The binder covered a patch on a lectin from the fungus Mycena where strands carrying leucines and aromatic residues met loops bearing aspartates, a histidine, a methionine and a lysine. It was a helical minibinder of 79 residues that made most of its starting contacts through its third helix.

Target sequence: MFSELVRFALCALSVVKVHPSAGCQDALQVMPQDDLSMTAQCLLEPFKIVNLGVGGSAFVLDENVLTHIGDTDHGNDGLWVGYAKGDDRYTIKNVGKDAWVSVGDNGRLVVGPEAKAVEFAVESAGPNTWVIKKPFEDLLWEAVYDGTSMKFGYVTLRESPGSRPGYQHWTFAR

Starting binder sequence: SVAERALREIIEEAESFARVVNIRIAYEESGKKDEELRKRVYSKEEIKMNAKLLVYFIKVKAREVRRDIERRRRGGEDA

Backbone model:
Amino acid sequence: MFSELVRFALCALSVVKVHPSAGCQDALQVMPQDDLSMTAQCLLEPFKIVNLGVGGSAFVLDENVLTHIGDTDHGNDGLWVGYAKGDDRYTIKNVGKDAWVSVGDNGRLVVGPEAKAVEFAVESAGPNTWVIKKPFEDLLWEAVYDGTSMKFGYVTLRESPGSRPGYQHWTFAR
Amino acid sequence: SVAERALREIIEEAESFARVVNIRIAYEESGKKDEELRKRVYSKEEIKMNAKLLVYFIKVKAREVRRDIERRRRGGEDA
Repeated sequence: MFSELVRFALCALSVVKVHPSAGCQDALQVMPQDDLSMTAQCLLEPFKIVNLGVGGSAFVLDENVLTHIGDTDHGNDGLWVGYAKGDDRYTIKNVGKDAWVSVGDNGRLVVGPEAKAVEFAVESAGPNTWVIKKPFEDLLWEAVYDGTSMKFGYVTLRESPGSRPGYQHWTFAR
Repeated sequence: SVAERALREIIEEAESFARVVNIRIAYEESGKKDEELRKRVYSKEEIKMNAKLLVYFIKVKAREVRRDIERRRRGGEDA
């Protein structure tokens, strides 16, 4: 039940099962998706991953996954697709870099080849509010800022409840 | 206006970067012996990343302004 709700929410934002001629434009009316169907290129409509504490979306510069304070349009570097792997696990690809989220040094999220992609669990934390975490571990995506003068933060795996309210909470948007 | 907001945001990012650089300079001028600055100083790697981010956001904001100017010219010519 819980896993179907998370999968349905991501499918409602990102991907429907579509015929090749129909494209991905109907993703907002998401049908339940076959978890084992990871071969169709247009199954997922791209989405933003918005941090609720920061108010900005995740984007990629070089290989790093970052957030910026404020409502900045990052273009394709701020767009993502998720691929269901079963049991509420997903691999996540950045559209602009055509590269997959994995874990780099000090728990910082990076993007790279599919072979290094990490599977993440997506769990509800309230109405239209989600945590993204390592399965079976207390390691959550957190927008990490040093608090001095920078308006950028590395998205990093950190234990709950995190350093600041809402910095481990995300919503998915088009 | 979009341009005024973009310029203000660019200035804020540039001022933030300048503070980071100035802290590093002050630390080095102390001979790397000031303990209070040591706690606040960014590494050379972190300063390089901040410089990349500043350039990145200037480009993003410039694009937003150019798109807004084009929309307003086309809208004005249609009006």

All structures here were predicted, and every change in binding was judged by a computational model rather than measured. Each round made replacements in the running best binder, initially the starting design.

## Round 1: L53→Y, L54→R, Y56→R

Binder L53 lay against target F59, L61 and F152, while Y56 touched F59 and L61 and hydrogen-bonded to target H74. Binder L54 had no regular partner. With L53→Y, L54→R and Y56→R, the design ranked far lower and was dropped.

It could not be placed reliably on the lectin. Extra bulk and positive charge may have suited the hydrophobic patch poorly, though no single replacement could be blamed.

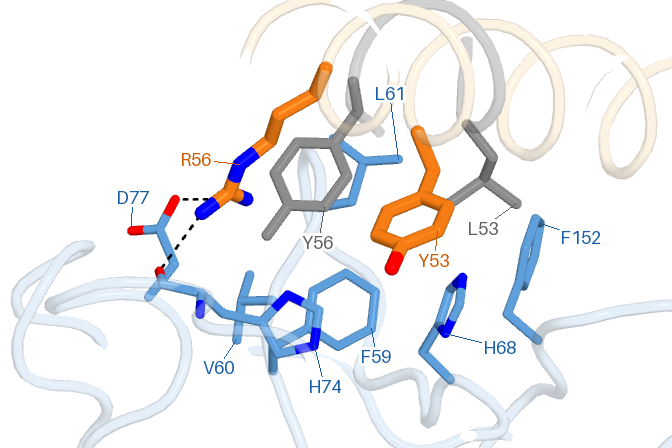
L53→Y and Y56→R near target F59, L61, H74 and F152, with old side chains gray, new ones orange and target residues blue. In every panel, a dashed line is a polar contact in that particular model; the description keeps to bonds found in a majority of the models.

## Round 2: S16→T, Y42→P, E46→T

Of the residues changed by S16→T, Y42→P and E46→T, only Y42 had consistently touched the target, at M150. The variant ranked higher and became the running best.

Binder T16 now met target M150, while P42 and T46 made no lasting contact and binder E13 stopped leaning on target K151. Threonine's extra methyl group or a loop stiffened by proline might have helped, but their effects could not be separated.

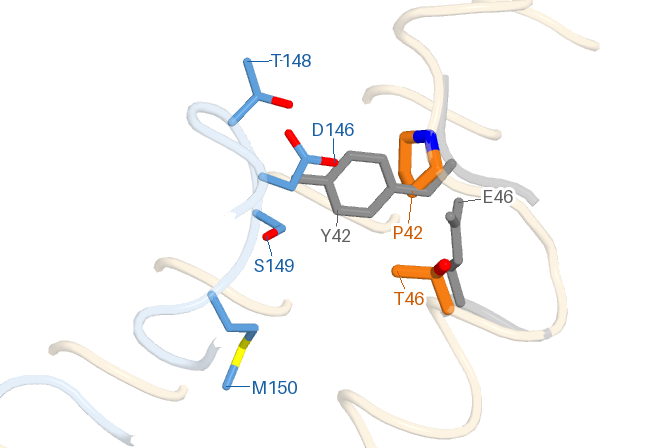
Y42→P and E46→T beside target D146, T148, S149 and M150.

## Round 3: E12→T, F17→H, R63→Y

Binder E12 formed a salt bridge with target K151, F17 rested on target M150, and R63 hydrogen-bonded to the backbone of target D73. Together, E12→T, F17→H and R63→Y were expected to reduce affinity and were set aside.

T12 only grazed K151, and neither H17 nor Y63 held a partner. Giving up those interactions for so little probably explained the drop.

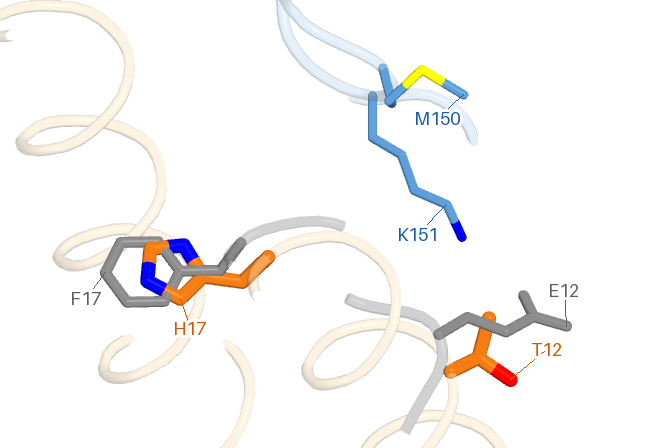
E12→T and F17→H with target M150 and K151.

## Round 4: E13→K, F17→V, R63→Y

E13→K replaced a glutamate that hydrogen-bonded to target H68, while F17→V and R63→Y changed the partners of target M150 and D73. This design ranked far below the running best, which stayed in place.

K13 lay against M150 instead of bonding to H68, V17 scarcely reached M150, and Y63 found no stable contact. Binder N50 also lost target F152. Lysine cannot accept a hydrogen bond as glutamate does, which may have contributed.

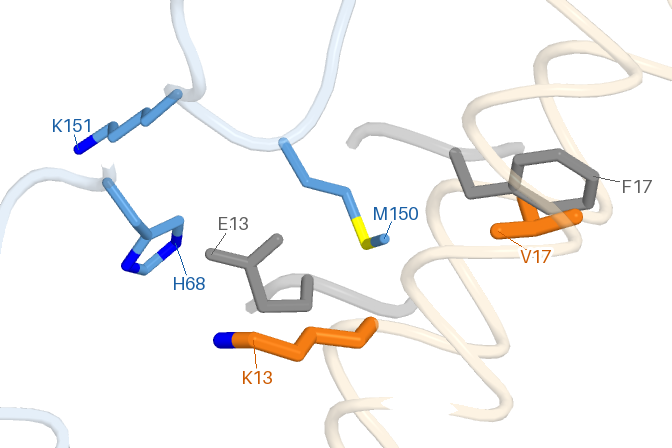
E13→K and F17→V near target H68, M150 and K151.

## Round 5: E13→R, Y56→W, R67→M

Binder E13 bonded to target H68, Y56 sat against target F59, L61 and H74, and R67 paired with the charge of target D73. A large reduction in affinity was predicted for E13→R, Y56→W and R67→M, so none was kept.

No dependable binding arrangement emerged. Charge reversal, a larger ring and removal of a salt bridge were all plausible causes.

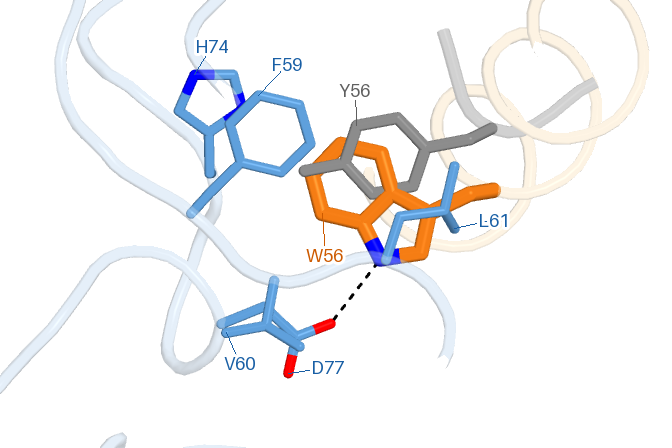
Y56→W among target F59, L61, H74 and D77.

## Round 6: K32→G

K32→G removed a binder loop side chain that had no persistent contact with the lectin. The ranking was essentially unchanged, and lysine stayed.

Glycine made no regular contact either, as might be expected away from the interface.

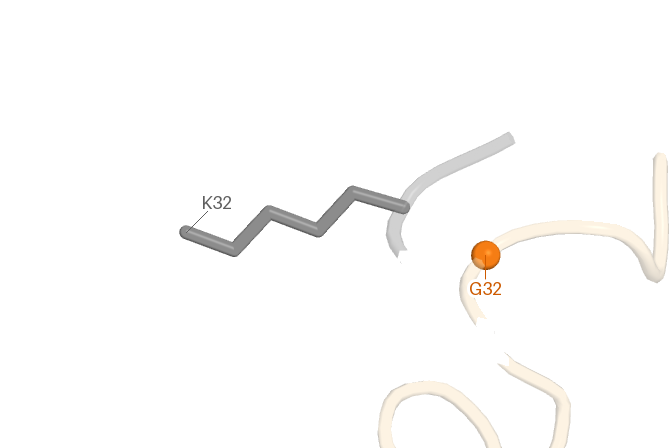
K32→G, with no target residue near enough to draw.

## Round 7: Y56→F, F57→Y, K61→I

Y56→F removed the hydroxyl from a residue that bonded to target H74 and touched F59 and L61. F57→Y added one to the ring against target H68, and K61→I changed an unengaged binder lysine. The combination ranked lower and was discarded.

F56 merely brushed target H74 and D77, while Y57 took up a hydrogen bond to H74 and touched H68 and T72. Elsewhere, binder T16, R19 and T46 gained contacts along target S149 to K151, and binder N50 lost M150. These mixed changes did not clearly explain the decline.

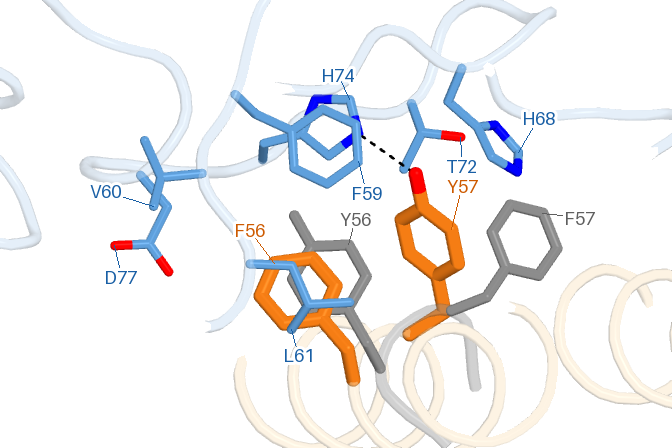
Y56→F and F57→Y near target F59, L61, H68, T72 and H74.

## Round 8: L53→M, F57→P, E64→P

Binder L53 nestled among target F59, L61, L66 and F152, F57 met target H68, and E64 just reached target D73. L53→M, F57→P and E64→P were expected to reduce affinity sharply and went no further.

The variant's position on the lectin was uncertain. Proline lacks the backbone hydrogen that helps hold a helix together, so the pair may have distorted the binding face, although losing the original side chains could also have mattered.

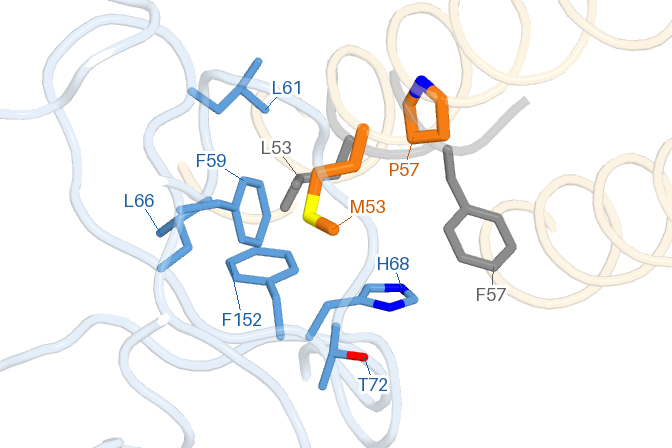
L53→M and F57→P with target F59, L61, L66, H68 and F152.

## Round 9: V55→P

V55→P put proline into the third helix, replacing a valine with no sustained target contact. The design ranked higher and took over as the running best.

P55 did not engage the lectin either, but binder E13 now packed against target H68 and K151, and T16 against K151. A small change in helix shape might have reseated the binder, though the contacts left the cause open.

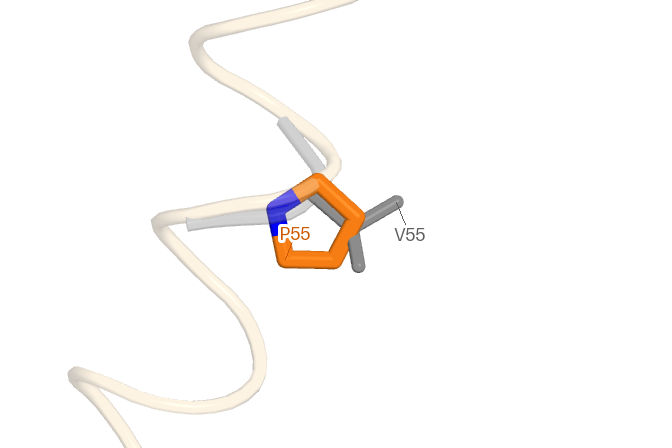
V55→P, with no target residue within drawing range.

## Round 10: N50→H

N50→H exchanged an asparagine lying against target F152 for a small polar ring. Predicted affinity hardly moved, and the replacement was not adopted.

H50 touched target M150 as well as F152. Binder P42 gained target D146 while E13 lost target K151, so gains and losses may have balanced.

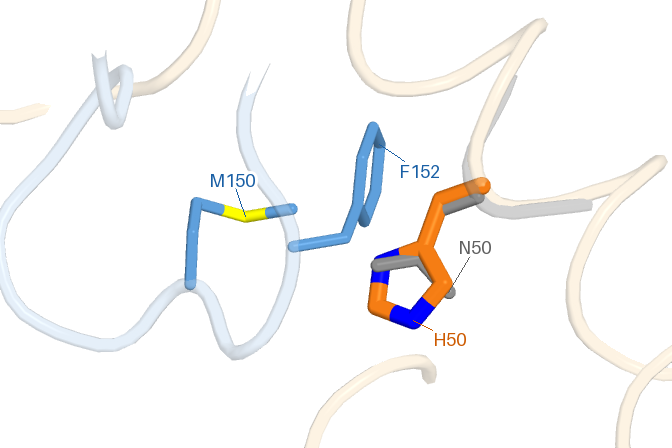
N50→H beside target M150 and F152.

## Round 11: E13→Q

Binder E13 hydrogen-bonded to target H68 and lay against both H68 and K151. E13→Q kept its size but removed its charge. The variant ranked lower, so glutamate remained.

Q13 touched target M150 instead. Binder T16, F17 and L54 also gained M150 as V20 and P42 lost it, and T16 left K151. This single replacement suggested that negative charge helped position the first helix beside the target's histidine and lysine, consistent with the earlier combinations containing K13 or R13.

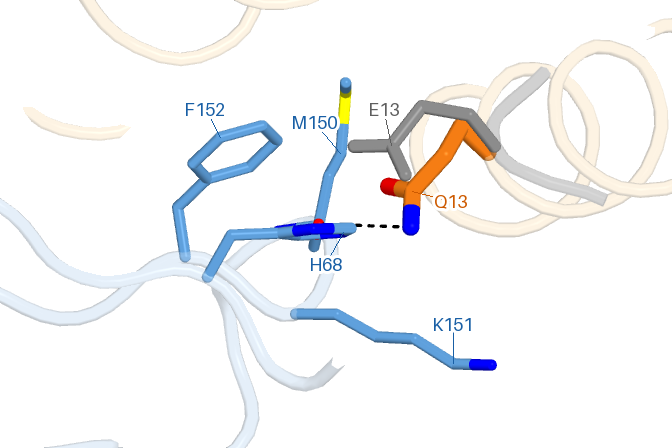
E13→Q near target H68, M150, K151 and F152.

## Round 12: T46→V, M49→L, Y56→H

By now binder T46 hydrogen-bonded to target D146 and touched M150 and F152. Binder M49 reached target L61, N64, L66, F152 and Y154, while Y56 met F59, L61 and H74. T46→V, M49→L and Y56→H sent the design far down the ranking, and it was dropped.

V46 made only glancing contacts, L49 lost N64, and H56 preserved the tyrosine's interactions. Among other shifts, the backbone of binder S43 stopped bonding to D146. Valine lacks threonine's hydroxyl, making lost hydrogen bonding around D146 a plausible cause, though it was never tested alone.

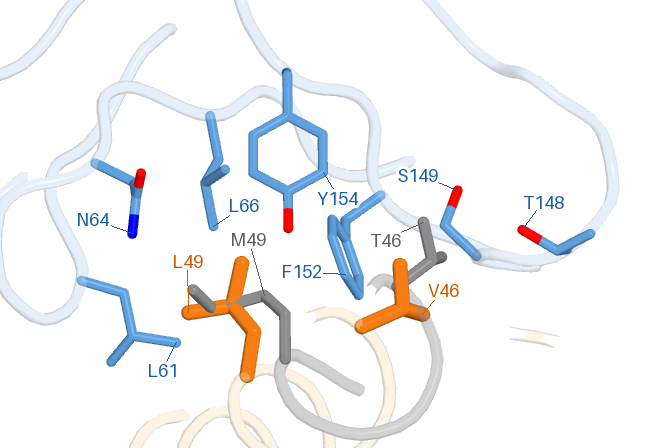
M49→L and T46→V near target L61, N64, L66, S149, F152 and Y154.

## Round 13: N50→F

N50→F placed a large nonpolar ring where asparagine had touched target F152. The replacement was expected to enhance affinity and was carried forward.

F50 lay against target M150, K151 and F152, and binder P42 picked up target G147. The phenyl ring probably fitted the methionine, the lysine's carbon chain and the neighboring aromatic ring better than the smaller, more polar asparagine or histidine had.

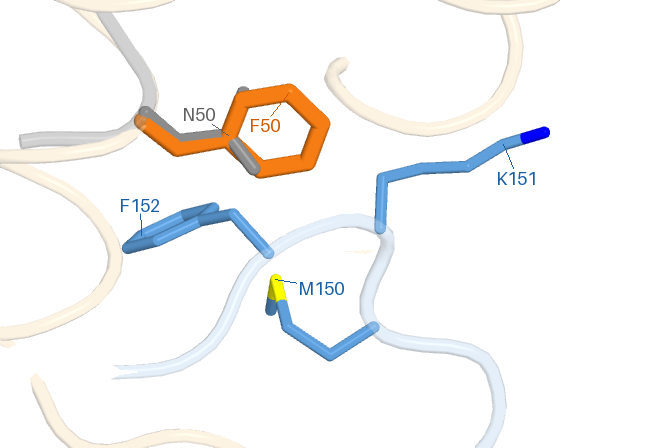
N50→F with target M150, K151 and F152.

## Round 14: T16→Q

T16→Q lengthened a first-helix side chain that rested on target K151. The result ranked about level with the running best, which kept its threonine.

Q16 retained K151, touched target S149 and hydrogen-bonded to its backbone. The cost of ordering a flexible side chain and displacing water may have offset the new bond.

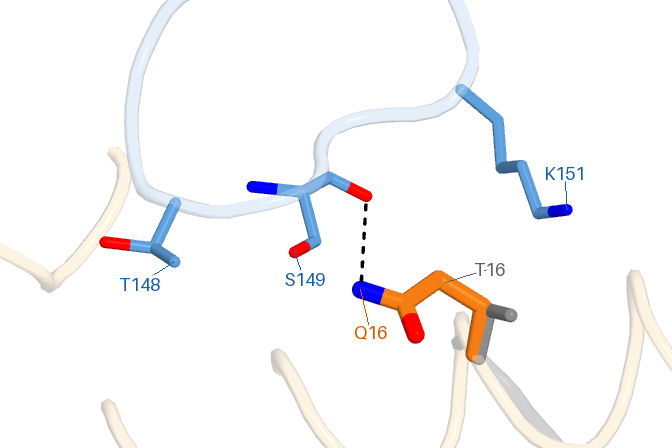
T16→Q beside target T148, S149 and K151.

## Round 15: Y56→E

Y56→E put an acid in place of the ring that covered target F59 and L61 and bonded to H74. Little change in affinity was predicted, and tyrosine was retained.

E56 touched only L61, while binder V60 gained contact with target D73. The tyrosine's interactions were apparently dispensable, a reason not to blame this position alone for earlier combined losses.

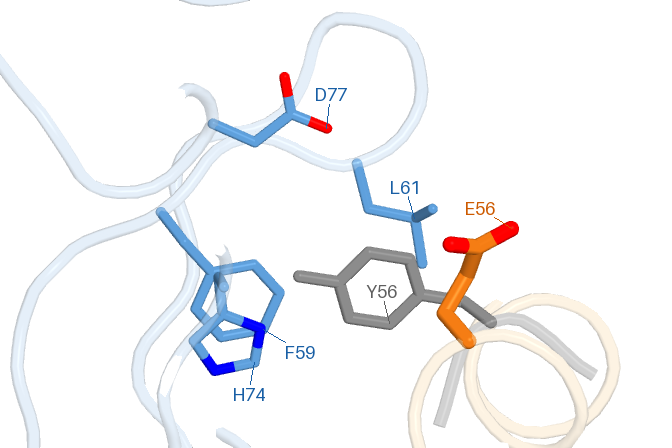
Y56→E near target F59, L61, H74 and D77.

## Round 16: F50→L

F50→L swapped the ring against target M150, K151 and F152 for a smaller, branched hydrophobic group. It ranked lower, leaving phenylalanine in place.

L50 kept K151 and F152 but met target S149 instead of M150. Binder R40 lost a backbone hydrogen bond with target T148, and P42 left target G147. Gains elsewhere, including a salt bridge from binder E13 to K151, did not compensate, suggesting that the ring's size and shape mattered beyond its hydrophobicity.

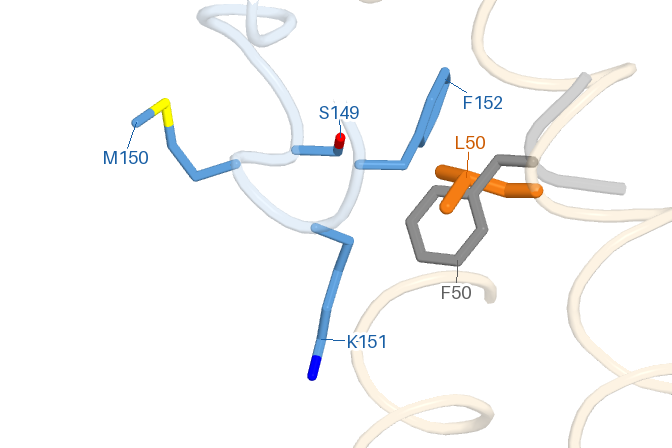
F50→L with target S149, M150, K151 and F152.

## Round 17: E45→P, L53→H, Y56→I

Binder E45 formed a salt bridge with target R108. L53 and Y56 shared target F59 and L61, and also met F152 and H74, respectively. With E45→P, L53→H and Y56→I, the design ranked much lower and was not kept.

The model found no convincing placement for it. Removing the salt bridge and putting polar histidine into a hydrophobic patch were both possible reasons.

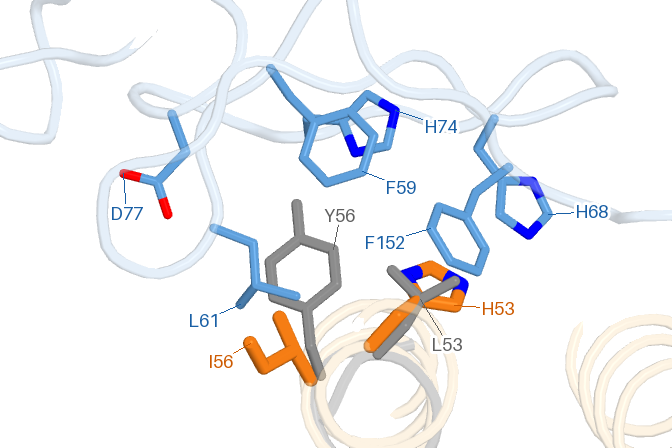
L53→H and Y56→I laid onto the earlier design's pose, near target F59, L61, H74 and F152.

## What this target wants from a binder

The best design came from round 13 and ranked far higher than the start. It carried S16→T, Y42→P, E46→T, N50→F and V55→P, and its interface was predicted with confidence.

Final binder sequence: SVAERALREIIEEAETFARVVNIRIAYEESGKKDEELRKRVPSKETIKMFAKLLPYFIKVKAREVRRDIERRRRGGEDA

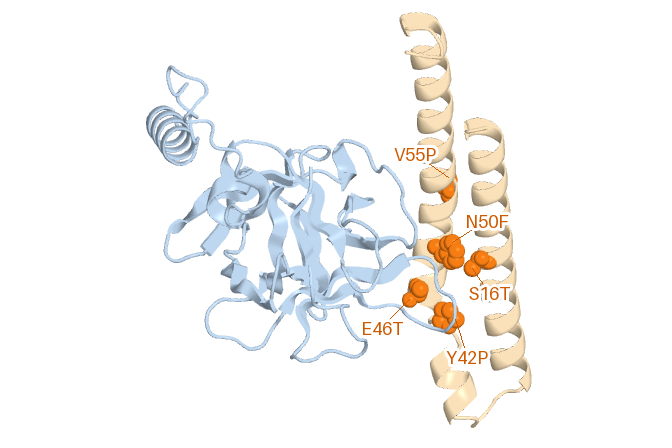
The whole final complex, with the target pale blue, the binder pale orange and side chains that differ from the start as orange spheres.

The predictions favored a hydrophobic center, with binder M49 and L53 over target L61 and F152, and F57 against target H68. The clearest preference was for phenylalanine at binder position 50, beside target M150, K151 and F152. Position 56 tolerated glutamate despite the tyrosine's contacts.

Around that center, they favored a negative charge at binder position 13, near target H68 and K151. The best design also held target D146 through hydrogen bonds from small polar S43 and T46, and paired binder E45, K52 and R67 with target R108, D62 and D73, although none of these was tested alone.

The changes to avoid, by these predictions, were neutralizing E13, trading F50 for leucine, and combinations that disturbed L53 or stripped away polar partners. Proline depended on its setting: it was favored at position 55 and accepted in the loop at 42, but combinations that put it at contact positions in the third helix ranked far lower.